The target is a MerR family transcriptional regulator.

Target sequence: MLIAEFARETGLPRETVRFYVRRGLLHPQQGIKGGSRPYQIFGDKDVELARIIRVHQALGSSLSEIGDMIADYTQDADNPDRTRTLLSDHIARLEQQRHEIDGMLAFLRSKLDWMAQQKGPPPKFSDFA

Starting minibinder sequence: MESVEMQILKAAAFDMGFTYEDYLEFLADDGGGEDKPDFQKNLKESEAKHAPKIILMDYIFNN

Modelled complex:
């Protein structure tokens, strides 16, 4: 499929698709069908790669990390220990984010209580972080 | 401490599904003359979307 259909099927902007190709994360074939300009032909493998990239970006991975992970999988063999480590690292990042959100909520609730009573100094976020 | 501007850029990166560093590289990419990123438009749209909330929260958290 050409880039316009690929972008629609994957839900990615065309500029993002071209960036993934330039970064070496997607490997479309080049064709000159019916014209003088080269163009890119995306296959089902590229659709699968794009979905993998998006899942891992949503989990906070960099494109460099995703590229290394894809290269390791292509080189051979499922490595369940590597997969377990990746999952554990993502879980730890999410748990840390939840902890930080909890601190922000505690601060905001404390500030609302202070505004209602206005006794003493206002709370400082540094006390909750 | 992150500046409001840095927070806005990170929010823009997140909207596109990128880490901050990857977003900066994405914005610097010329697209090979096709479908190239419009850095100023993308930043201005993200600033308009995120800046009011980020500025308000920064004020609340520091005062």
């Amino acid at each position: 499929m050409l880039i316009a259909e690929f972008a629609r099927e994957t839900g990615l902007p065309r500029e993002t698709v071209r960036f993934y190709v330039r970064r070496g994360l997607l490997h479309p074939q080049q064709g000159i069908k019916g014209g003088s300009r080269p163009y890119q032909i995306f296959g089902d493998k590229d659709v699968e790669l794009a979905r993998i990239i998006r899942v891992h970006q949503a989990l906070g991975s960099s494109l460099s990390e995703i590229g290394d992970m894809i290269a390791d999988y292509t080189q051979d063999a499922d490595n369940p220990d590597r997969t377990r480590t990746l999952l554990s690292d993502h879980i730890a990042r999410l748990e840390q984010q939840r902890h930080e959100i909890d601190g922000m909520l505690a601060f905001l609730r404390s500030k609302l209580d202070w505004m209602a009573q206005q006794k003493g100094p206002p709370p400082k976020f540094s006390d909750f972080a | 401490m992150e500046s409001v501007e840095m927070q806005i850029l990170k929010a823009a990166a997140f909207d596109m599904g990128f880490t901050y560093e990857d977003y900066l590289e994405f914005l610097a990419d010329d697209g090979g003359g096709e479908d190239k990123p419009d850095f100023q438009k993308n930043l201005k749209e993200s600033e308009a979307k995120h800046a009011p909330k980020i500025i308000l929260m920064d004020y609340i958290f520091n005062n």

All structures and binding outcomes described here were computed rather than measured.

The first candidate carried G32D, at a binder loop glycine that only grazed the target's Arg22. With this change, the predicted complex held together about as well as before. The aspartate stayed at the fringe of Arg22 and formed no salt bridge despite its opposite charge. The starting sequence remained the working design.

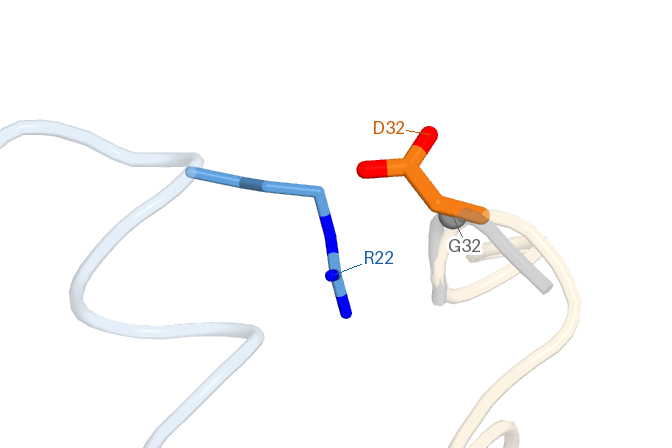
G32D beside the target's Arg22, with the old side chain in gray, the new one in orange and target residues in blue. Only one of the repeated predictions is pictured each time, with dashes for its possible hydrogen bonds; the discussion ignores those that don't recur across predictions.

Next came G17L+D35Q. The binder's Gly17, in a loop, hydrogen-bonded through its backbone to the target's Gln57, while Asp35, in helix 3, formed salt bridges with the target's Arg14 and Arg18. The computed result was weaker binding, with no reliable pose. Leucine may have crowded the loop, and glutamine gave up a useful charge, but their effects could not be separated.

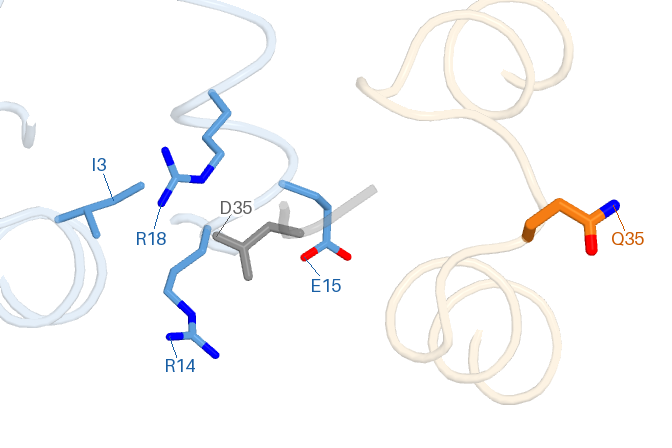
D35Q laid onto the earlier design's pose, near the target's Arg14, Glu15 and Arg18.

The binder was then given F18L+D58E. Its loop residue Phe18 lay against the target's Phe19, Gln57 and Leu63, whereas its Asp58, in helix 3, had no lasting contact. The predicted outcome was a decline in binding. The binder's placement was too uncertain to show why, and the pair was dropped.

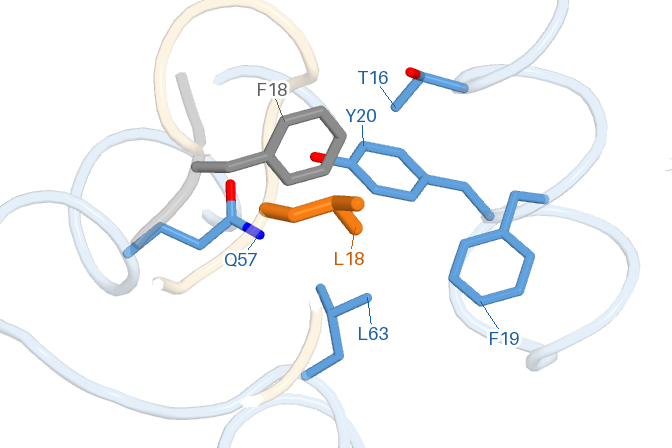
F18L among the target's Thr16, Phe19, Tyr20, Gln57 and Leu63.

Another candidate took F18L alone, replacing the same ring that touched the target's Phe19, Gln57 and Leu63. Under this change, modelled binding was far better. Leu18 settled against the target's Thr16 and Phe19, and the binder's Phe14 gained contacts with the target's Arg54 and Gln57. Some interactions disappeared, including a salt bridge from binder Asp22 to target Arg23. The smaller hydrophobic side chain probably let the binder seat itself differently, bringing helix 1 against the target. The comparison also implicated D58E in the previous decline, though the contacts did not explain how. F18L entered the working design.

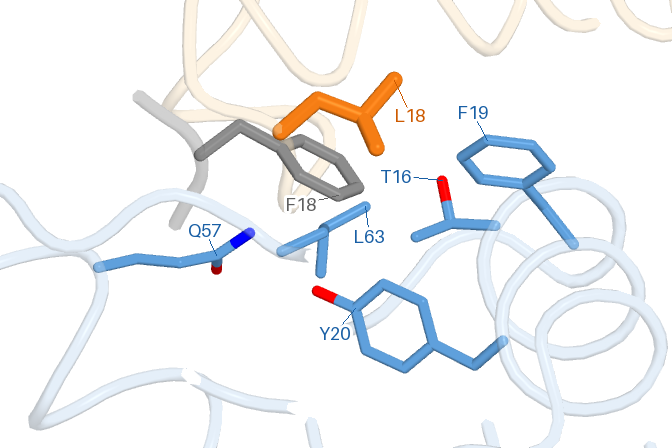
F18L with the target's Thr16, Phe19, Tyr20, Gln57 and Leu63 around it.

F14K+E25N altered both helix 1 and helix 2. The binder's Phe14 rested on the target's Arg54, Gln57 and Ala58, and its Glu25 formed a salt bridge with the target's Arg23. Owing to these changes, the predicted complex weakened greatly and had no dependable arrangement. Lysine may have been repelled by Arg54, and asparagine could not keep the salt bridge, so either could have contributed.

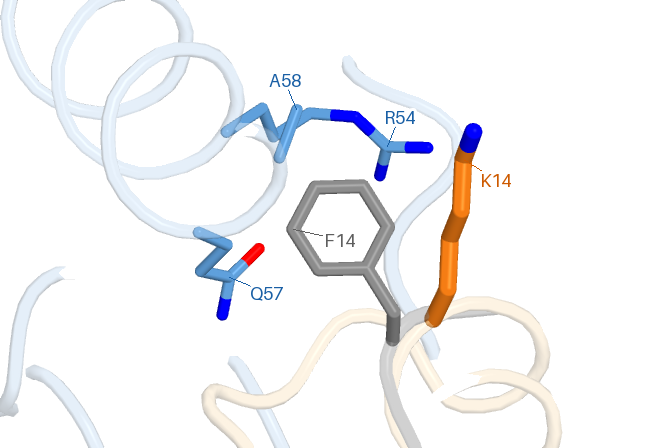
F14K next to the target's Arg54, Gln57 and Ala58.

F14H changed only that phenylalanine, which also hydrogen-bonded to the target's Arg54 through its backbone. The calculation gave much weaker binding, and the binder could not be placed with confidence. Histidine is aromatic, but its smaller, more polar ring probably covered this patch poorly.

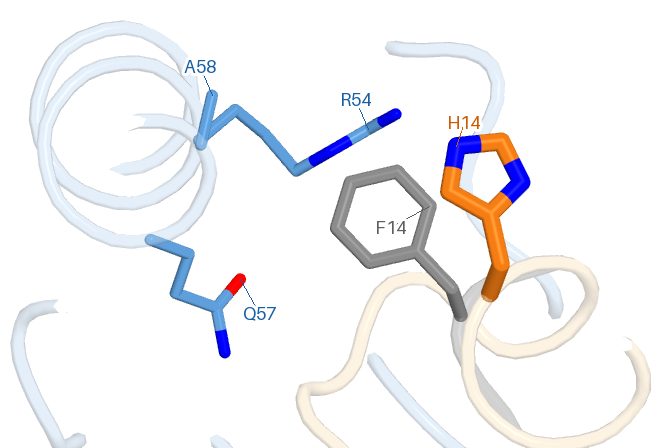
F14H beside the target's Arg54, Gln57 and Ala58.

G17W was made in the binder's loop, where the glycine backbone now hydrogen-bonded to the target's Tyr20 and Gln57. The expected outcome was a steep decline in binding. No trustworthy pose emerged. Glycine lets a backbone approach closely and bend in ways other residues resist, and tryptophan likely interfered with one or both.

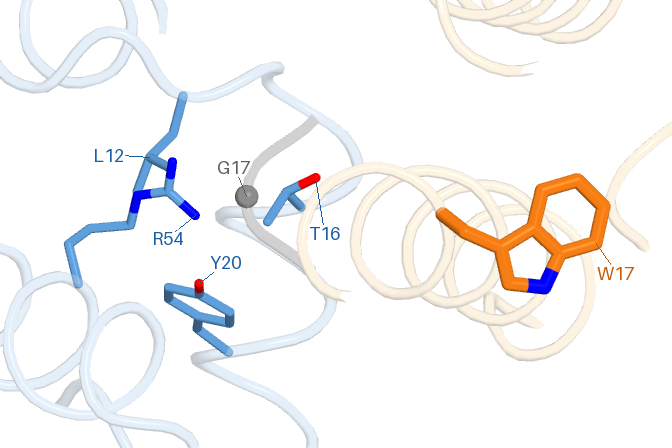
G17W laid onto the earlier design's pose, with the target's Leu12, Thr16, Tyr20 and Arg54.

N42R replaced an asparagine in the binder's helix 3 that had no consistent contact with the target. Under N42R, predicted binding was better. The arginine formed a salt bridge with the target's Glu15, apparently supplying the reach and positive charge that asparagine lacked. It joined F18L in the working design.

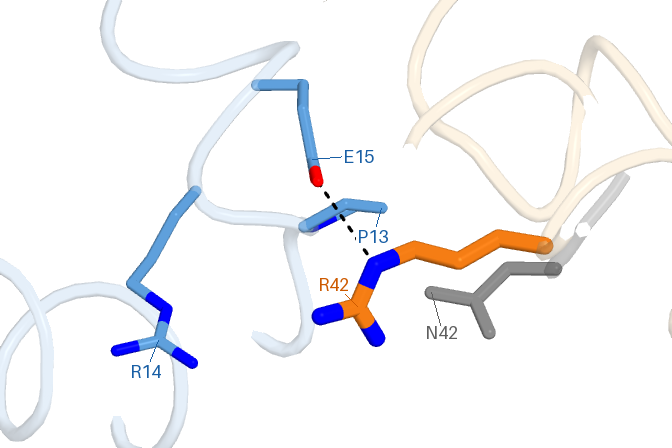
N42R near the target's Pro13, Arg14 and Glu15.

F14Y+D35Y followed. The binder's Phe14 still lay on the target's Arg54, Gln57 and Ala58, while its Asp35 now touched the target's Glu15 and paired with Arg18 and Arg22 there. With both tyrosines in place, the modelled complex weakened sharply. Tyr14 kept the phenylalanine's contacts, but Tyr35 lost the salt bridges and only brushed Glu15, and binder Thr19 came away from target Gln57. The missing negative charge at position 35 seemed the likelier cause.

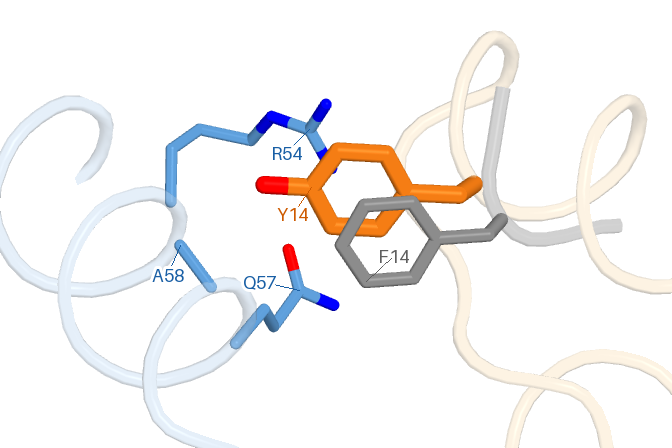
F14Y against the target's Arg54, Gln57 and Ala58.

G17S+L18G changed neighbours in the binder's loop: Gly17, hydrogen-bonded to the target's Tyr20 and Gln57, and Leu18, nestled against the target's Thr16 and Phe19. Binding was computed to be far weaker, with no well-defined pose. Removing the leucine side chain presumably cost hydrophobic contact, and serine may have disturbed the backbone's close fit, but neither change was tested alone.

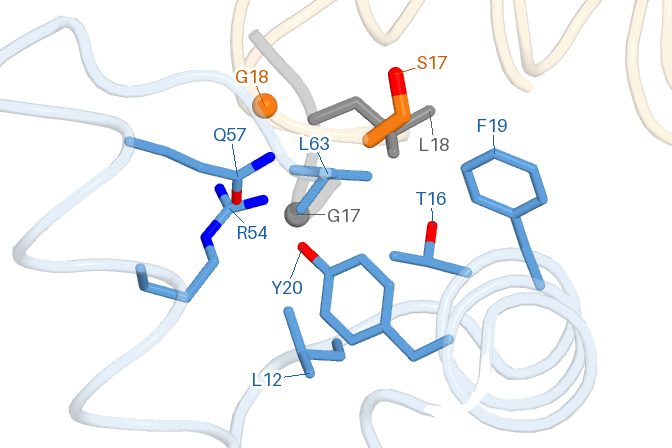
G17S+L18G among target residues including Thr16, Phe19, Tyr20 and Gln57.

G32D was then made on the working design carrying F18L+N42R, where the glycine still only skimmed the target's Arg22. The outcome was a large predicted decline in binding. Asp32 found no stable partner, and binder Asp22 lost its packing against target Ser62. These small shifts did not readily explain the size of the drop. A change that was neutral in one sequence proved costly in a close relative.

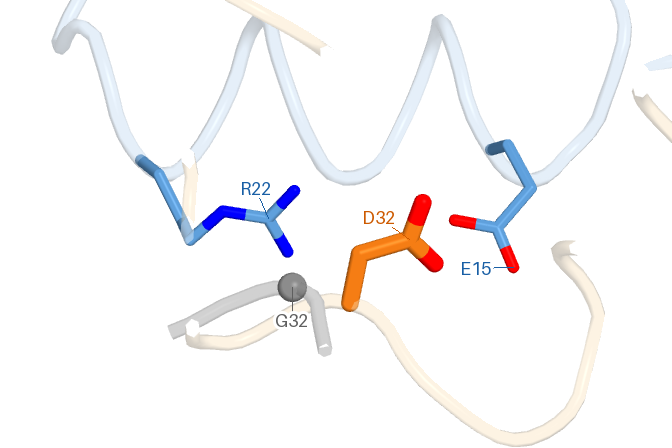
G32D with the target's Glu15 and Arg22.

F26L replaced a ring in the binder's helix 2 that leaned on the target's Phe19. With leucine there, modelled binding was worse. Leu26 touched the target's Glu15 and Phe19, and binder Asp35 gained a salt bridge to target Arg14. However, the binder's Thr19, Asp22 and Asp29 lost their packing against the target's Gln57, Ser62 and Phe19, respectively. Contact between the aromatic rings may have helped hold this whole stretch in position.

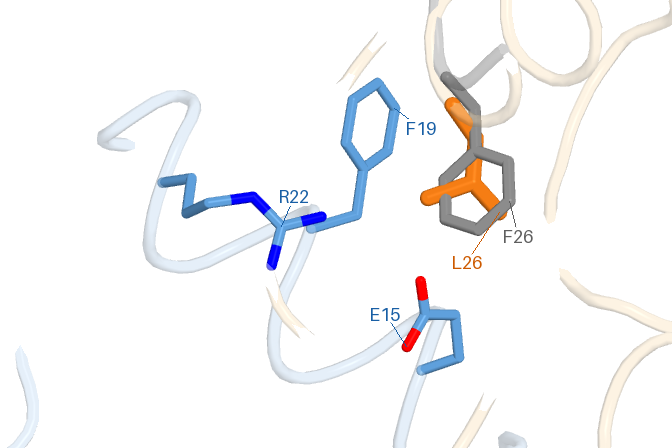
F26L beside the target's Glu15, Phe19 and Arg22.

The next candidate carried M16L+D38K. The binder's Met16, in helix 1, touched the target's Pro13 and made a backbone hydrogen bond to its Thr16. The binder's Asp38, in helix 3, sat against the similarly charged target Glu15. Owing to this pair, the predicted complex strengthened. Leu16 preserved the methionine's contacts, and Lys38 stayed against Glu15, though without a salt bridge. Relief of charge repulsion was a plausible reason, but neither change was isolated. Both were carried into the working design.

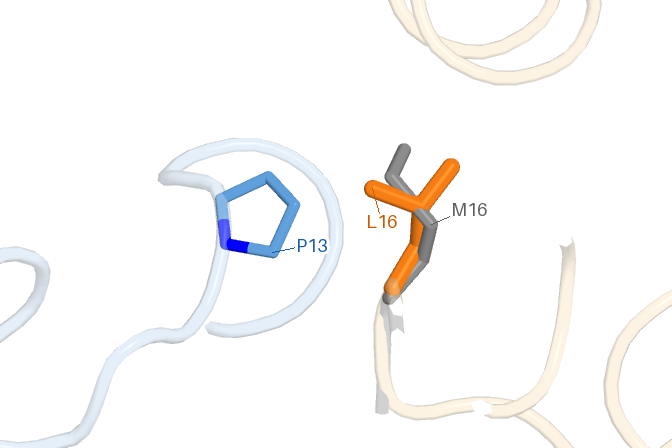
M16L next to the target's Pro13.

D15F replaced an aspartate in the binder's helix 1 that made only glancing contact with the target's Arg54. The computed result was much weaker binding, without a credible pose. So faint a contact offered little explanation. The acid may have helped through longer-range attraction to the arginine, or the bulky ring may not have fitted.

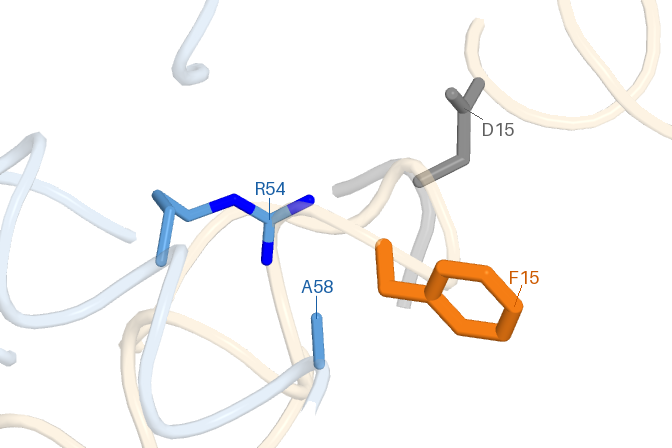
D15F laid onto the earlier design's pose, near the target's Arg54 and Ala58.

F14Y was then made by itself, at the binder ring lying across the target's Arg54, Gln57 and Ala58. The predicted outcome was essentially no change in binding. Tyrosine kept the same packing and backbone hydrogen bond, suggesting room for its hydroxyl but no benefit from it. This pointed to D35Y as the trouble in the earlier pair, although the surrounding sequence had since changed. The working design kept Phe14.

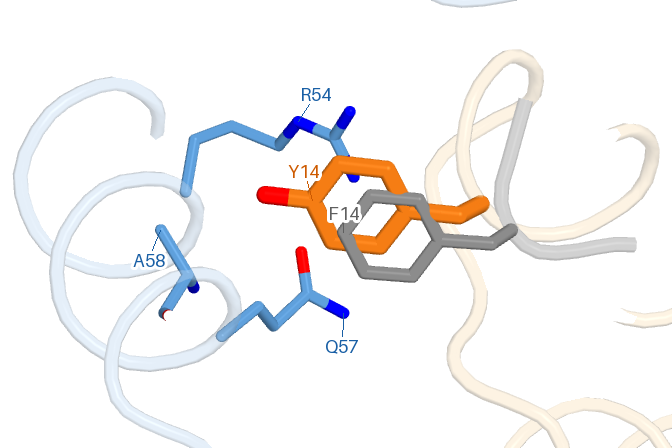
F14Y with the target's Arg54, Gln57 and Ala58 alongside.

F14R put arginine in place of the same phenylalanine, by the target's Arg54, Gln57 and Ala58. Under F14R, expected binding was far worse, and the binder's position was unresolved. Repulsion from Arg54 may have contributed, but taken with lysine, histidine and tyrosine, the broader inference was that this site preferred a large, mostly nonpolar ring.

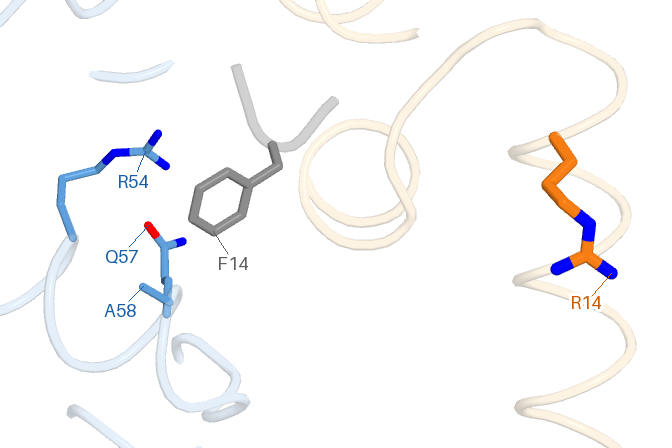
F14R near the target's Arg54, Gln57 and Ala58.

The best design in the series carried M16L+F18L+D38K+N42R. Its predicted binding ranked far above that of the start, and its interface was modelled with confidence.

Final sequence: MESVEMQILKAAAFDLGLTYEDYLEFLADDGGGEDKPKFQKRLKESEAKHAPKIILMDYIFNN

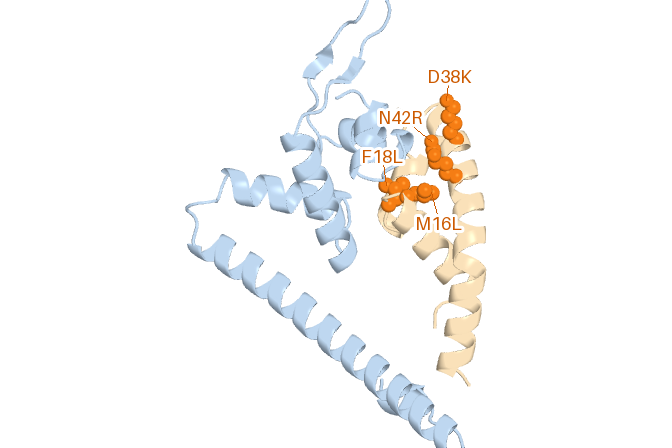
The whole final complex, with the target in pale blue, the binder in pale orange and side chains that differ from the start as orange spheres.

Against this target, the predictions favor a close fit where the binder's helix 1 runs into its loop. That means phenylalanine or tyrosine at position 14 against the target's Arg54, Gln57 and Ala58, glycine at 17 for backbone hydrogen bonds, and leucine rather than phenylalanine at 18 against the target's Thr16 and Phe19. At binder position 26, which also meets Phe19, the preference reverses to phenylalanine over leucine.

They also favor matched charges: an acid at binder position 35 for the target's Arg18 and Arg22, and arginine at 42 for its Glu15. Lysine at 38 is supported only together with leucine at 16. The best model also pairs binder Glu25 and Asp29 with target Arg23 and Arg22, hydrogen-bonds binder Asp22 to target Gln57 and Leu63, and rests binder Phe61 on the target's hydrophobic Met104, Phe107, Leu108 and Phe125, though none of these binder positions was varied alone.

The predictions argue against histidine or a positive charge at binder position 14, phenylalanine at 15, bulk at 17 and loss of the acid at 35. They also give reason to avoid aspartate at 32 and probably glutamate at 58, even though those positions make little or no contact with the target.